# Substitutions in a nanobody against a Myroides marinus ATP synthase subunit domain protein

The binder covers a largely acidic surface of strands and loops, with exposed aromatic side chains among the carboxylates. This surface belongs to the ATP synthase F1 complex delta/epsilon subunit N-terminal domain-containing protein of Myroides marinus. The binder is a 121-residue nanobody.

Target sequence: MSIVHKPIEVYIDNEDSDDGFYNLGFVMNREVGVLPHHVGLCRDFIEEPDYVYIEADDQIYGFLTNQISYEIKGTLLTITLLDEHVFYWNKEKTFTVEFDIINSKEIKHCLEVMCNFESI

Starting nanobody: EVQLLESGGGLVQPGGSLRLSCAASGFKFSNAFMSWVRQAPGKGPEWVSGISWSGRDTYYAASVKGRFTISRDNSKNTLYLQMNSLRAEDTAVYYCARSISMFGRVKARPRGQGTLVTVSS

Here is the predicted structure of the unmutated complex.
């Protein structure tokens, strides 16, 4: 059964600017030894436009991918890795997080931008 | 339209201190992760420090940890770097940058001219 993470902070940077950066991050805790502390997704449309960067806790666990899907059911977001990558702390391909309904529109928009890899 | 203006650099003796400032405009500063990046003569860029949007979380490269302190004032759209116990190897042009991630991610996009810090006897 997948664990549902409950973040203490949600970071959303979906400002439409000429930097082309989008970020969505979930801070679960800041306690030593309680993993994961943070899971984030970001996309750089200028330097790496075809990939999303996924990082948990430290850049040594970061990776680029465009083989990723997401599903939102109510206030639950599930991220699924569709390539060889796994999340480092449990070696699973899914990460499920509960978000506050207040953030729903911004989270949905950020994911729609960051995880859209369909090109014409 | 994103503008980042660094200031506060100068010539300082080893062991000295400087405080760098970065004035930001053209984006919502309070929503952005920010970083300091430096480039020494003849070398590539090196990430120095990062800070979360609220200022609650700060991160440092091993070479500067304990000597440098990053901070921000969201009411003034300004990023700071307090540099203490300066060493010759800290000589570089320092840039502030909007960054993608604060948790050790080194990807940052400088936009300004930077401010030169020279540490010399």
């Amino acid at each position: 059964m997948s664990i549902v993470h409950k973040p203490i902070e949600v970071y959303i940077d979906n400002e439409d600017s000429d930097d082309g950066f989008y970020n969505l991050g979930f801070v679960m805790n800041r306690e030593v030894g309680v993993l994961p502390h943070h899971v984030g997704l970001c996309r750089d449309f200028i330097e790496e436009p075809d990939y999303v960067y996924i990082e948990a806790d430290d850049q040594i666990y970061g990776f680029l991918t465009n083989q990723i899907s997401y599903e939102i059911k109510g206030t639950l977001l599930t991220i699924t890795l569709l390539d060889e990558h796994v999340f480092y702390w449990n070696k699973e391909k899914t990460f499920t997080v509960e978000f506050d309904i207040i953030n729903s529109k911004e989270i949905k928009h950020c994911l729609e931008v960051m995880c859209n890899f369909e090109s014409i | 339209e994103v503008q980042l203006l660094e200031s506060g650099g100068g010539l300082v003796q080893p062991g000295g201190s400087l405080r760098l400032s970065c004035a930001a405009s053209g984006f919502k500063f309070s929503n952005a992760f920010m970083s300091w990046v430096r480039q020494a003569p003849g070398k590539g860029p090196e990430w120095v420090s990062g800070i979360s949007w609220s200022g609650r979380d700060t991160y440092y490269a091993a070479s500067v940890k304990g000597r440098f302190t990053i901070s921000r004032d969201n009411s003034k759209n300004t990023l700071y770097l307090q540099m203490n116990s300066l060493r010759a190897e800290d000589t570089a042009v320092y840039y502030c940058a909007r960054s993608i991630s604060m948790f050790g991610r080194v990807k940052a996009r400088p936009r300004g001219q930077g401010t030169l810090v020279t540490v010399s006897s």

Numbering is sequential along each chain and follows no antibody scheme. All structures and effects are computed, and none is confirmed by experiment.

Initially, the nanobody's CDR1 and CDR2 loops lie against target Tyr11, Glu15 and Arg30, while CDR3 covers target Phe21 and nearby acidic residues. Each variant is built on and compared with the baseline, the best design so far. All substitutions are in the binder, and they carry forward only when a variant becomes the baseline.

## 1. F33I/I100G

Due to F33I/I100G, the predicted interaction is reinforced, and this variant becomes the baseline. In CDR1, Ile33 rests on target Tyr11 as phenylalanine did. In CDR3, Gly100 gives up the isoleucine's packing against target Phe21, Cys42 and Asp44, while the backbone of binder Ser99 gains a hydrogen bond to target Asn23. Removing bulk may let the loop settle against the strands, although neither substitution is tested alone.

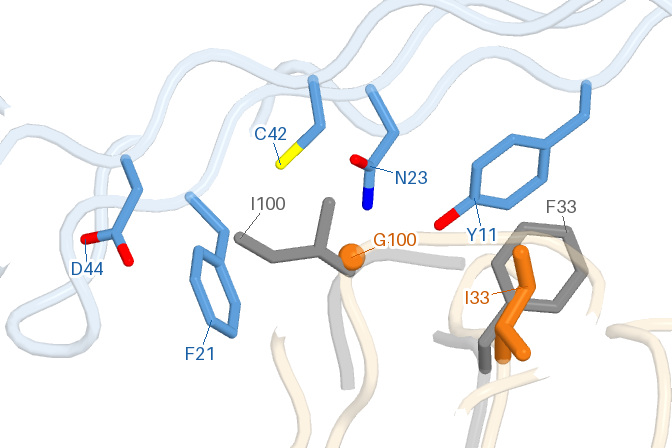
I100G and F33I near target Tyr11, Phe21, Asn23 and Cys42, with old side chains gray, new ones orange and target residues blue. Here and below, any dashes link polar atoms that lie close in one sampled model; the text follows the consensus of the predictions, so the two can differ.

## 2. N31K/R105L/V106T

The binder with N31K/R105L/V106T should bind more avidly than the baseline, which it replaces. CDR1 position 31 trades packing on target Asp13 for a salt bridge to Glu106. In CDR3, positions 105 and 106 previously made only packing contacts; now the backbones of Phe103, Leu105 and Thr106 hydrogen-bond to target Gln59, as does the threonine hydroxyl. Either the charge pair or this network could account for the gain.

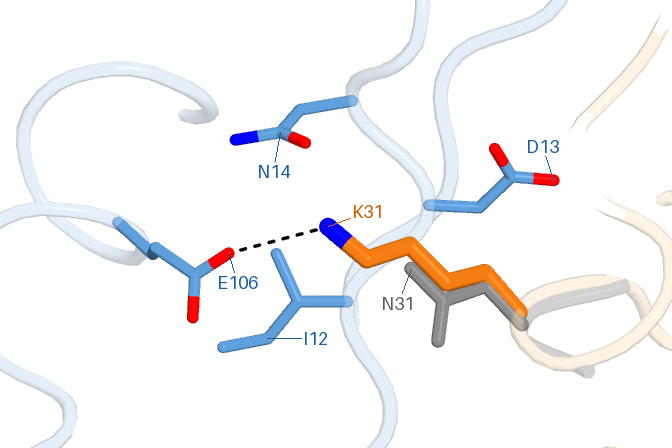
N31K with target Asp13 and Glu106.

## 3. I33R/S99V/K107F

With I33R/S99V/K107F, the modelled hold on the target loosens sharply, and no reliable pose emerges. In the baseline, binder Ile33 touches target Tyr11, Ser99 bonds to target Asn23, and Lys107 forms salt bridges with target Asp44 and Glu48. Phenylalanine cannot pair with those carboxylates, a plausible cost that cannot be separated from the other substitutions.

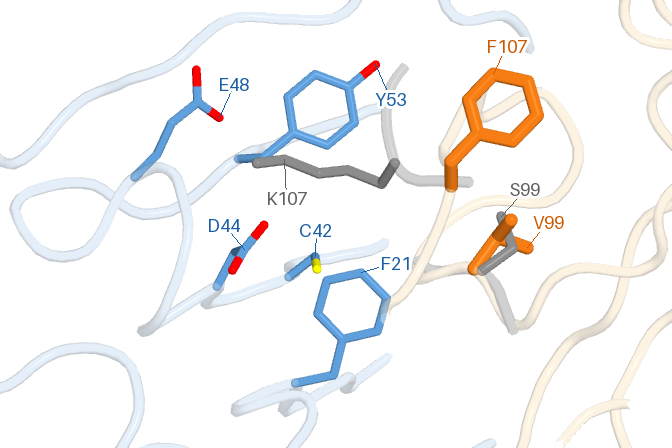
K107F and S99V laid onto the earlier design's pose, near target Phe21, Asp44, Glu48 and Tyr53.

## 4. R56H/Y59R/F103Y

After R56H/Y59R/F103Y, the predicted interaction is essentially undisturbed, and the baseline stays. In CDR2, His56 replaces a salt bridge to target Glu9 with a hydrogen bond and removes a positive charge beside target Arg30. Arg59 finds no steady partner. In CDR3, Tyr103 lies against target Asp57 and Asp58 but lacks the backbone bond to Gln59. These changes may be minor or may offset one another.

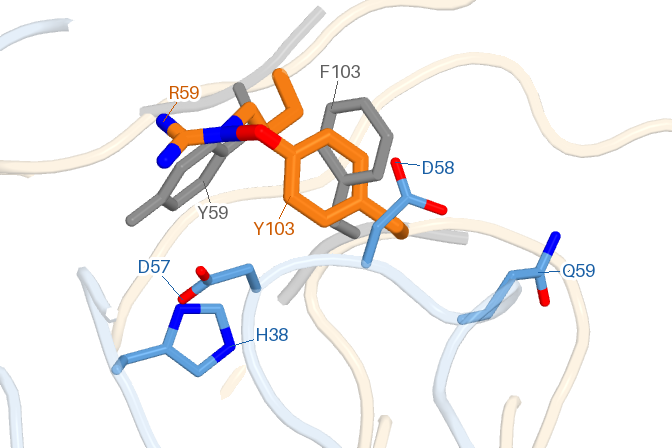
F103Y and Y59R with target His38, Asp57, Asp58 and Gln59.

## 5. R56A/D57E/S99R

The binder with R56A/D57E/S99R should bind far less avidly than the baseline, and it cannot be placed with confidence. Alanine removes the group that paired with target Glu9, and glutamate lengthens the side chain that paired with target Arg30. Arg99 adds bulk where the binder backbone meets target Asn23. Crowding there is possible, but without a pose the cause remains open.

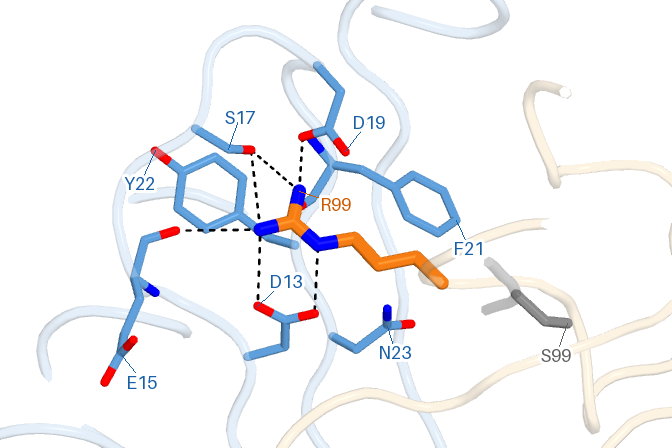
S99R among target Asp13, Asp19, Phe21 and Asn23.

## 6. W53Y/R109S

With W53Y/R109S, the computed hold loosens greatly, leaving no dependable pose. Binder Trp53 had contacted target Glu9 and Tyr11. In CDR3, Arg109 had formed salt bridges with target Asp19, Asp44 and Glu47 while lying against Phe21. Serine has neither the reach nor the charge for that role, which suggests a major loss, though Tyr53 in the binder may contribute.

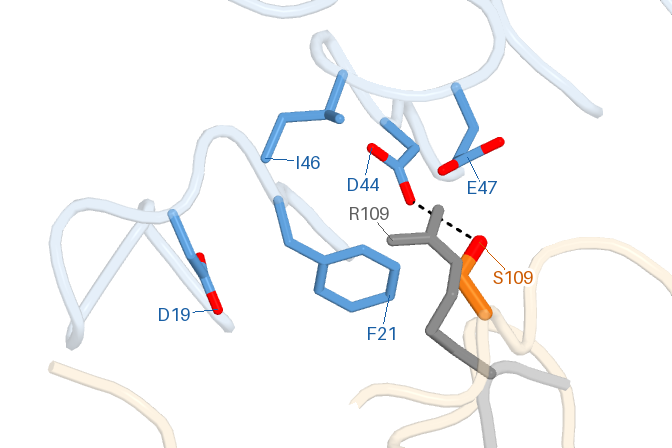
R109S with target Asp19, Phe21, Asp44 and Glu47.

## 7. K28T/G100I

Due to K28T/G100I, the predicted interaction is severely undermined. Thr28 in CDR1 gains hydrogen bonding to target Glu15, and the restored Ile100 packs against target Phe21, Cys42 and Tyr53. However, binder Ser99 loses its bond to target Asn23, and Lys107 leaves target Tyr53. This mirrors the first variant and suggests that room at position 100 matters more than added packing.

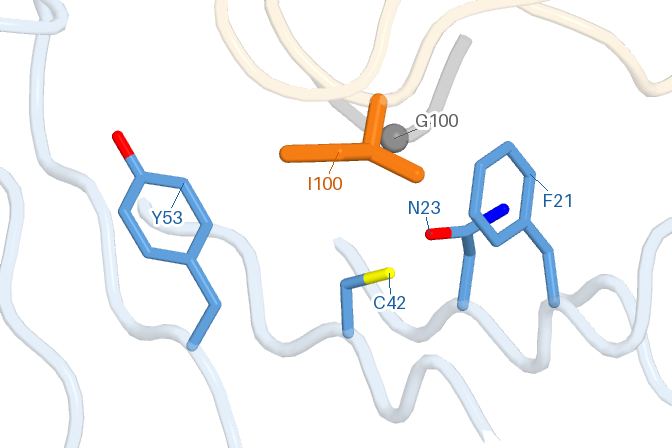
G100I with target Phe21, Asn23, Cys42 and Tyr53.

## 8. K31N/K107D

The binder with K31N/K107D is expected to bind far less avidly, and its placement is uncertain. Asn31 cannot keep the salt bridge to target Glu106, and Asp107 puts a negative charge where lysine faced target Asp44 and Glu48. Since earlier designs dock with Asn31, repulsion at position 107 is the likelier cause.

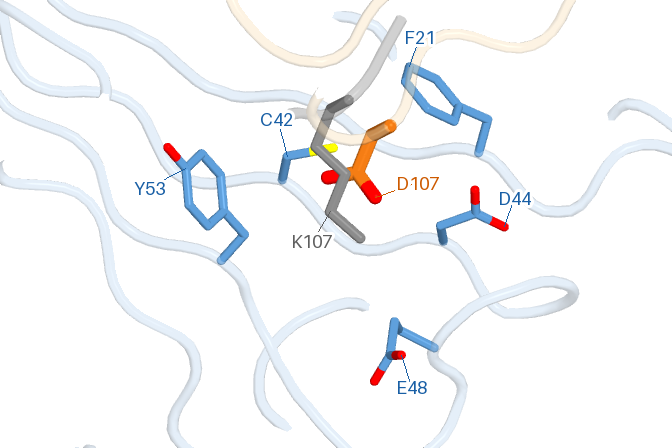
K107D with target Asp44, Glu48 and Tyr53.

## 9. D57R/F103N/G104Y

With D57R/F103N/G104Y, the predicted hold loosens drastically, and no convincing complex forms. Binder Asp57 had paired with target Arg30, so arginine would bring like charges together. In CDR3, Asn103 removes the ring that lay on target Asp58, and Tyr104 replaces a flexible glycine beside target Gln59. Any of these could disturb docking.

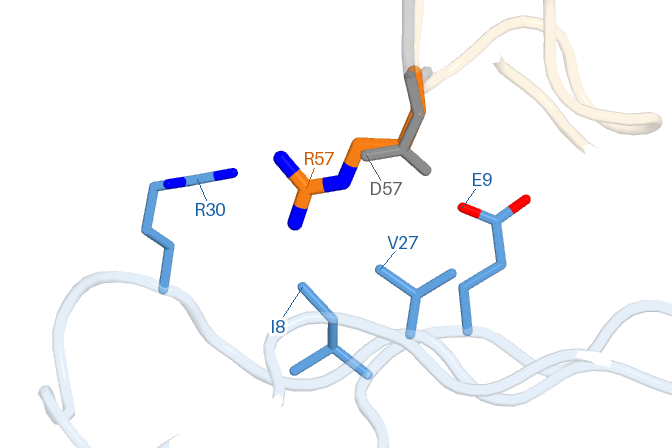
D57R with target Glu9, Val27 and Arg30.

## 10. K28A/T106L

Following K28A/T106L, the modelled interaction is largely undisturbed, and the baseline is retained. Ala28 still touches target Glu15. Leu106 keeps contact with target Gln59 but gives up hydrogen bonding to it, along with packing on target Tyr53. Neither the lysine at 28 nor the hydroxyl at 106 appears essential.

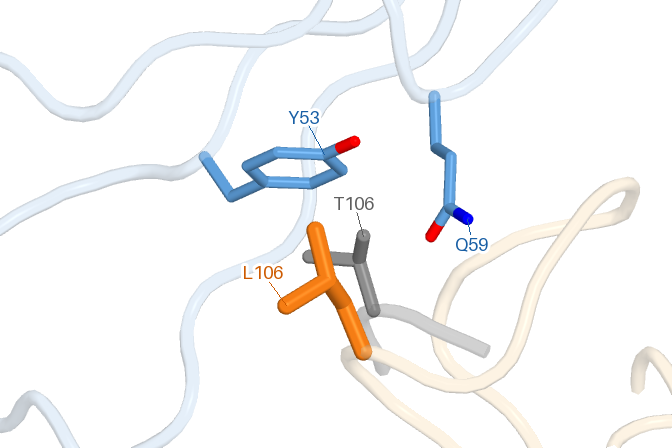
T106L with target Tyr53 and Gln59.

## 11. F103Y/R109Y

The binder with F103Y/R109Y should bind less avidly than the baseline. Tyr109 preserves packing on target Phe21 and hydrogen-bonds to Asp44, but the arginine's salt bridges disappear, as does the bridge from binder Lys107 to target Asp44. Tyr103 stays on target Asp58 without the backbone bond to Gln59. Because F103Y also occurs in the neutral fourth variant, the lost charge is the stronger suspect.

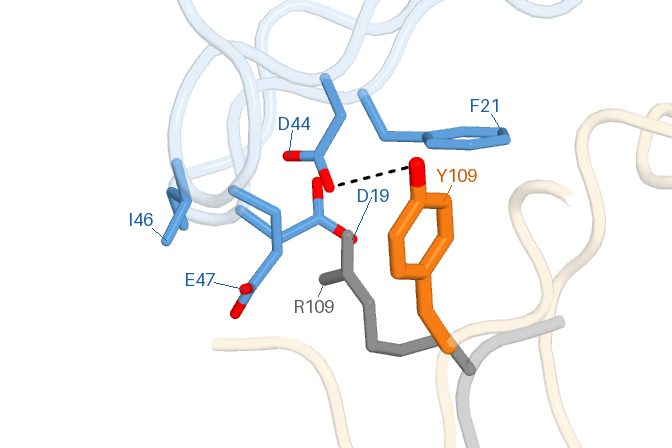
R109Y with target Asp19, Phe21, Asp44 and Glu47.

## 12. G100I/M102F/K107I

With G100I/M102F/K107I, the hold is predicted to loosen greatly, with no trustworthy pose. These CDR3 substitutions refill position 100, place a rigid ring where methionine lay against target Tyr11 and His38, and remove the charge facing target Asp44 and Glu48. The result fits earlier losses involving positions 100 and 107, so it says little about Phe102 itself.

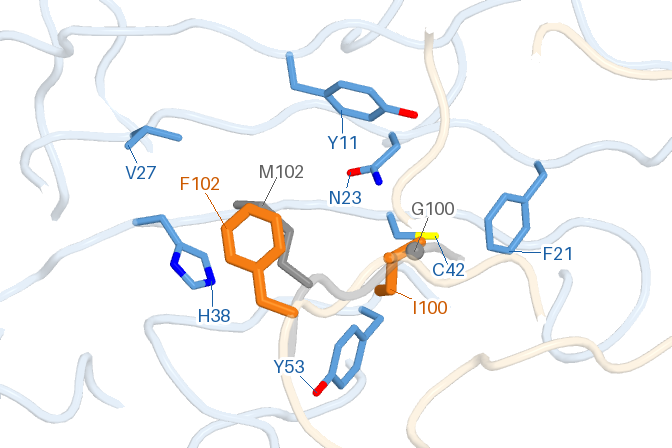
M102F and G100I with target Tyr11, Phe21, His38 and Cys42.

## 13. Y59L/S99M

Due to Y59L/S99M, the computed interaction is strongly undermined. Binder position 59 only grazes the target before and after, and Met99 retains the backbone bond to target Asn23. Binder Phe103 loses its bond to target Gln59, but the fourth variant tolerates that loss. The contacts do not explain so large a decline; a bulkier residue 99 may strain CDR3.

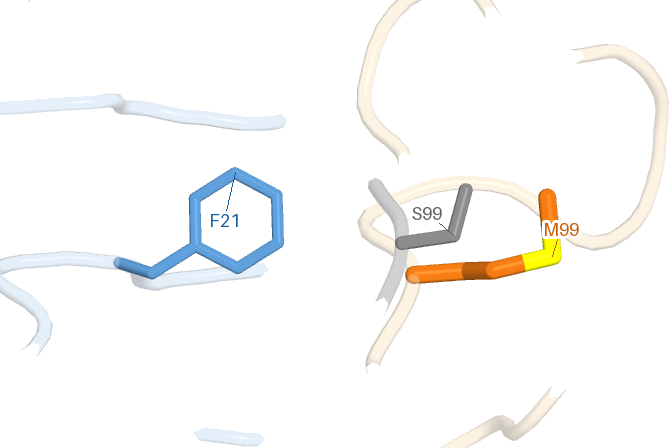
S99M beside target Phe21.

## 14. K28A/I33V/S101R

The binder with K28A/I33V/S101R should bind far less avidly than the baseline. Ala28 hardly reaches target Glu15, while Val33 stays on target Tyr11 and adds a backbone bond. In CDR3, Arg101 exchanges the serine's hydrogen bond to target Glu55 for packing on Cys42 and Tyr53. Binder Val2 and Ser54 also lose contacts, suggesting that the long arginine shifts the nanobody despite its complementary charge.

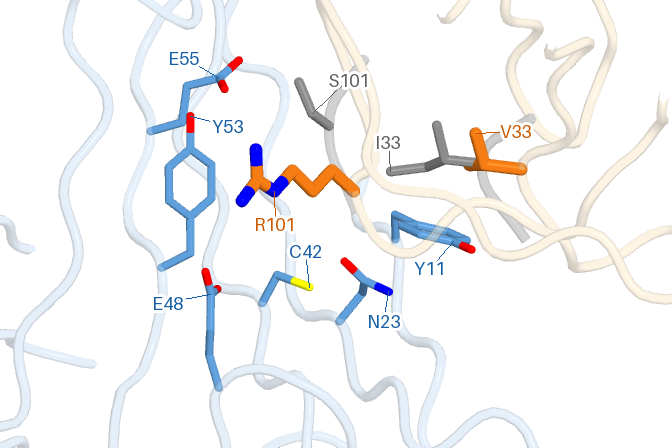
S101R and I33V with target Tyr11, Cys42, Tyr53 and Glu55.

## 15. Y59Q/M102R/T106L

With Y59Q/M102R/T106L, the modelled hold loosens. Binder Gln59 has no stable partner, Arg102 keeps target His38 but loses Tyr11, and both Leu106 and Phe103 lack hydrogen bonds to target Gln59. Since T106L and another substitution at 59 occur in neutral variants, the loss of methionine's nonpolar contact with the tyrosine ring is a reasonable explanation.

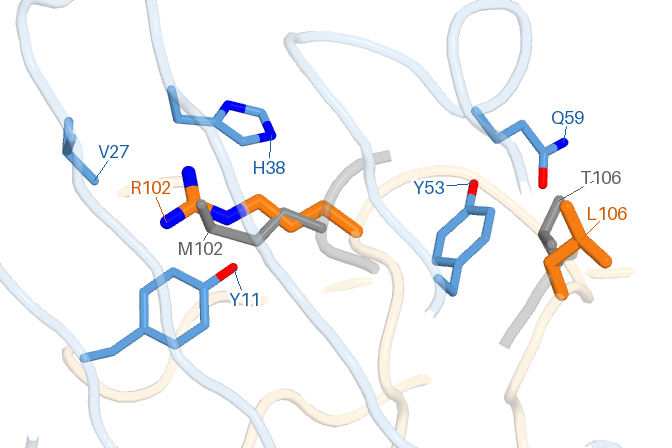
M102R and T106L with target Tyr11, His38, Tyr53 and Gln59.

## 16. W53P/T106V

Due to W53P/T106V, the predicted interaction is reinforced, making this variant the baseline. Pro53 in CDR2 keeps contact with target Tyr11 but relinquishes Glu9. Val106, the starting residue, retains packing on target Tyr53 and Gln59 and the backbone bond to Gln59, losing only the side-chain bond. No new contact explains the gain. Proline may stiffen CDR2 in a suitable shape, but its effect is not isolated.

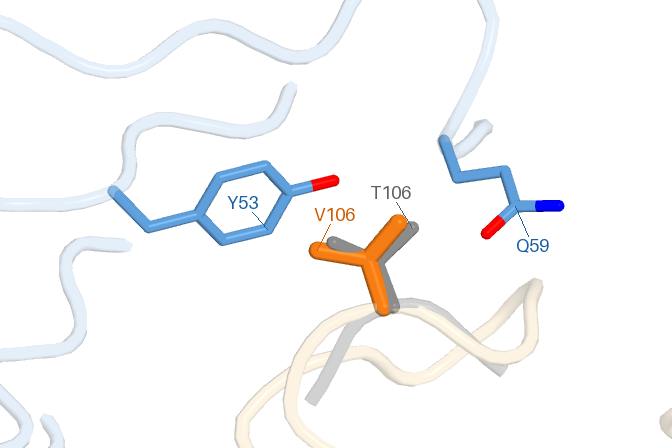
T106V with target Tyr53 and Gln59.

## 17. S54Y/D57W/V106L

The binder with S54Y/D57W/V106L should bind less avidly than the baseline. In CDR2, Tyr54 replaces a hydrogen bond to target Glu9 with packing, and Trp57 lies against target Val27 and Arg30 without the aspartate's salt bridge. Leu106 keeps the valine's contacts. Aromatic bulk seems a poor exchange for these polar pairings, even with a new bridge from binder Lys31 to target Glu15.

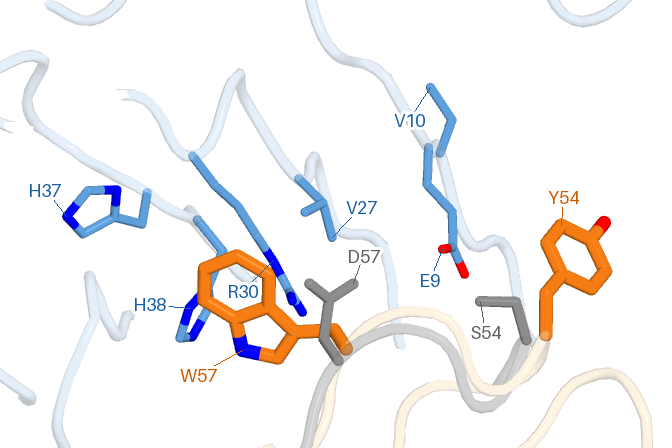
D57W and S54Y with target Glu9, Val27 and Arg30.

## 18. R98N/L105Y

With R98N/L105Y, the predicted hold loosens. At the base of CDR3, Asn98 hydrogen-bonds to target Asp19 but cannot reproduce the arginine's salt bridges to Asp13 and Asp19. Tyr105 gains packing on target Tyr53 and Leu64 while losing its backbone bond to Gln59. Binder Ser99 and Phe103 also lose their backbone bonds, so lost charge and a displaced loop may both contribute.

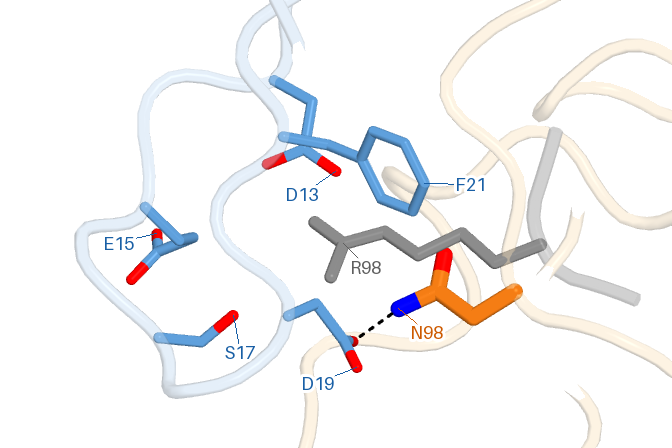
R98N with target Asp13, Ser17, Asp19 and Phe21.

## The resulting design

The best design is variant 16, which differs from the start by N31K/F33I/W53P/I100G/R105L. It is predicted to bind far better than the starting nanobody, and its interface is modelled with confidence.

Final sequence: EVQLLESGGGLVQPGGSLRLSCAASGFKFSKAIMSWVRQAPGKGPEWVSGISPSGRDTYYAASVKGRFTISRDNSKNTLYLQMNSLRAEDTAVYYCARSGSMFGLVKARPRGQGTLVTVSS

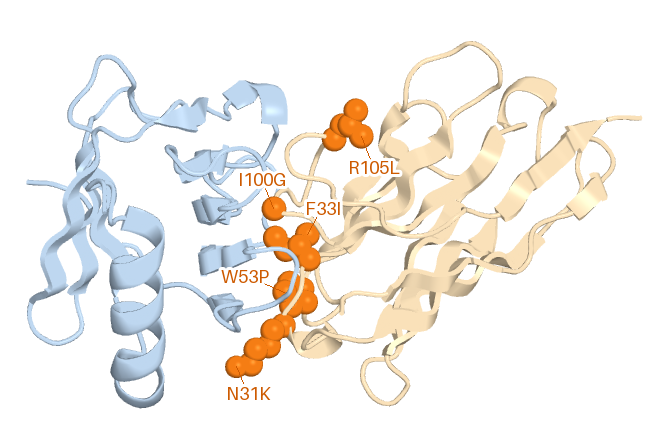
The final complex, with the target pale blue, the binder pale orange and side chains that differ from the start as orange spheres.

## What the target favors

The predictions favor long, positively charged side chains at binder positions 98, 107 and 109. These reach target Asp13, Asp19, Asp44, Glu47 and Glu48 while lying against Phe21 or Tyr53. Between them, the favored CDR3 has small residues at Ser99, Gly100 and Ser101, then a flexible, nonpolar Met102 against target Tyr11 and His38. Its backbone hydrogen-bonds to target Asn23 and Gln59, and valine suffices at position 106.

Outside CDR3, the favored design pairs Lys31 with target Glu106, Ser54 with target Glu9 and Asp57 with target Arg30, and sets the compact, nonpolar Ile33 and Pro53 against target Tyr11.

Every variant combines substitutions, so these preferences remain inferences. The predictions argue against removing or reversing the charges at 98, 107 and 109, enlarging positions 99 to 101 even with arginine, and trading salt bridges for aromatic packing.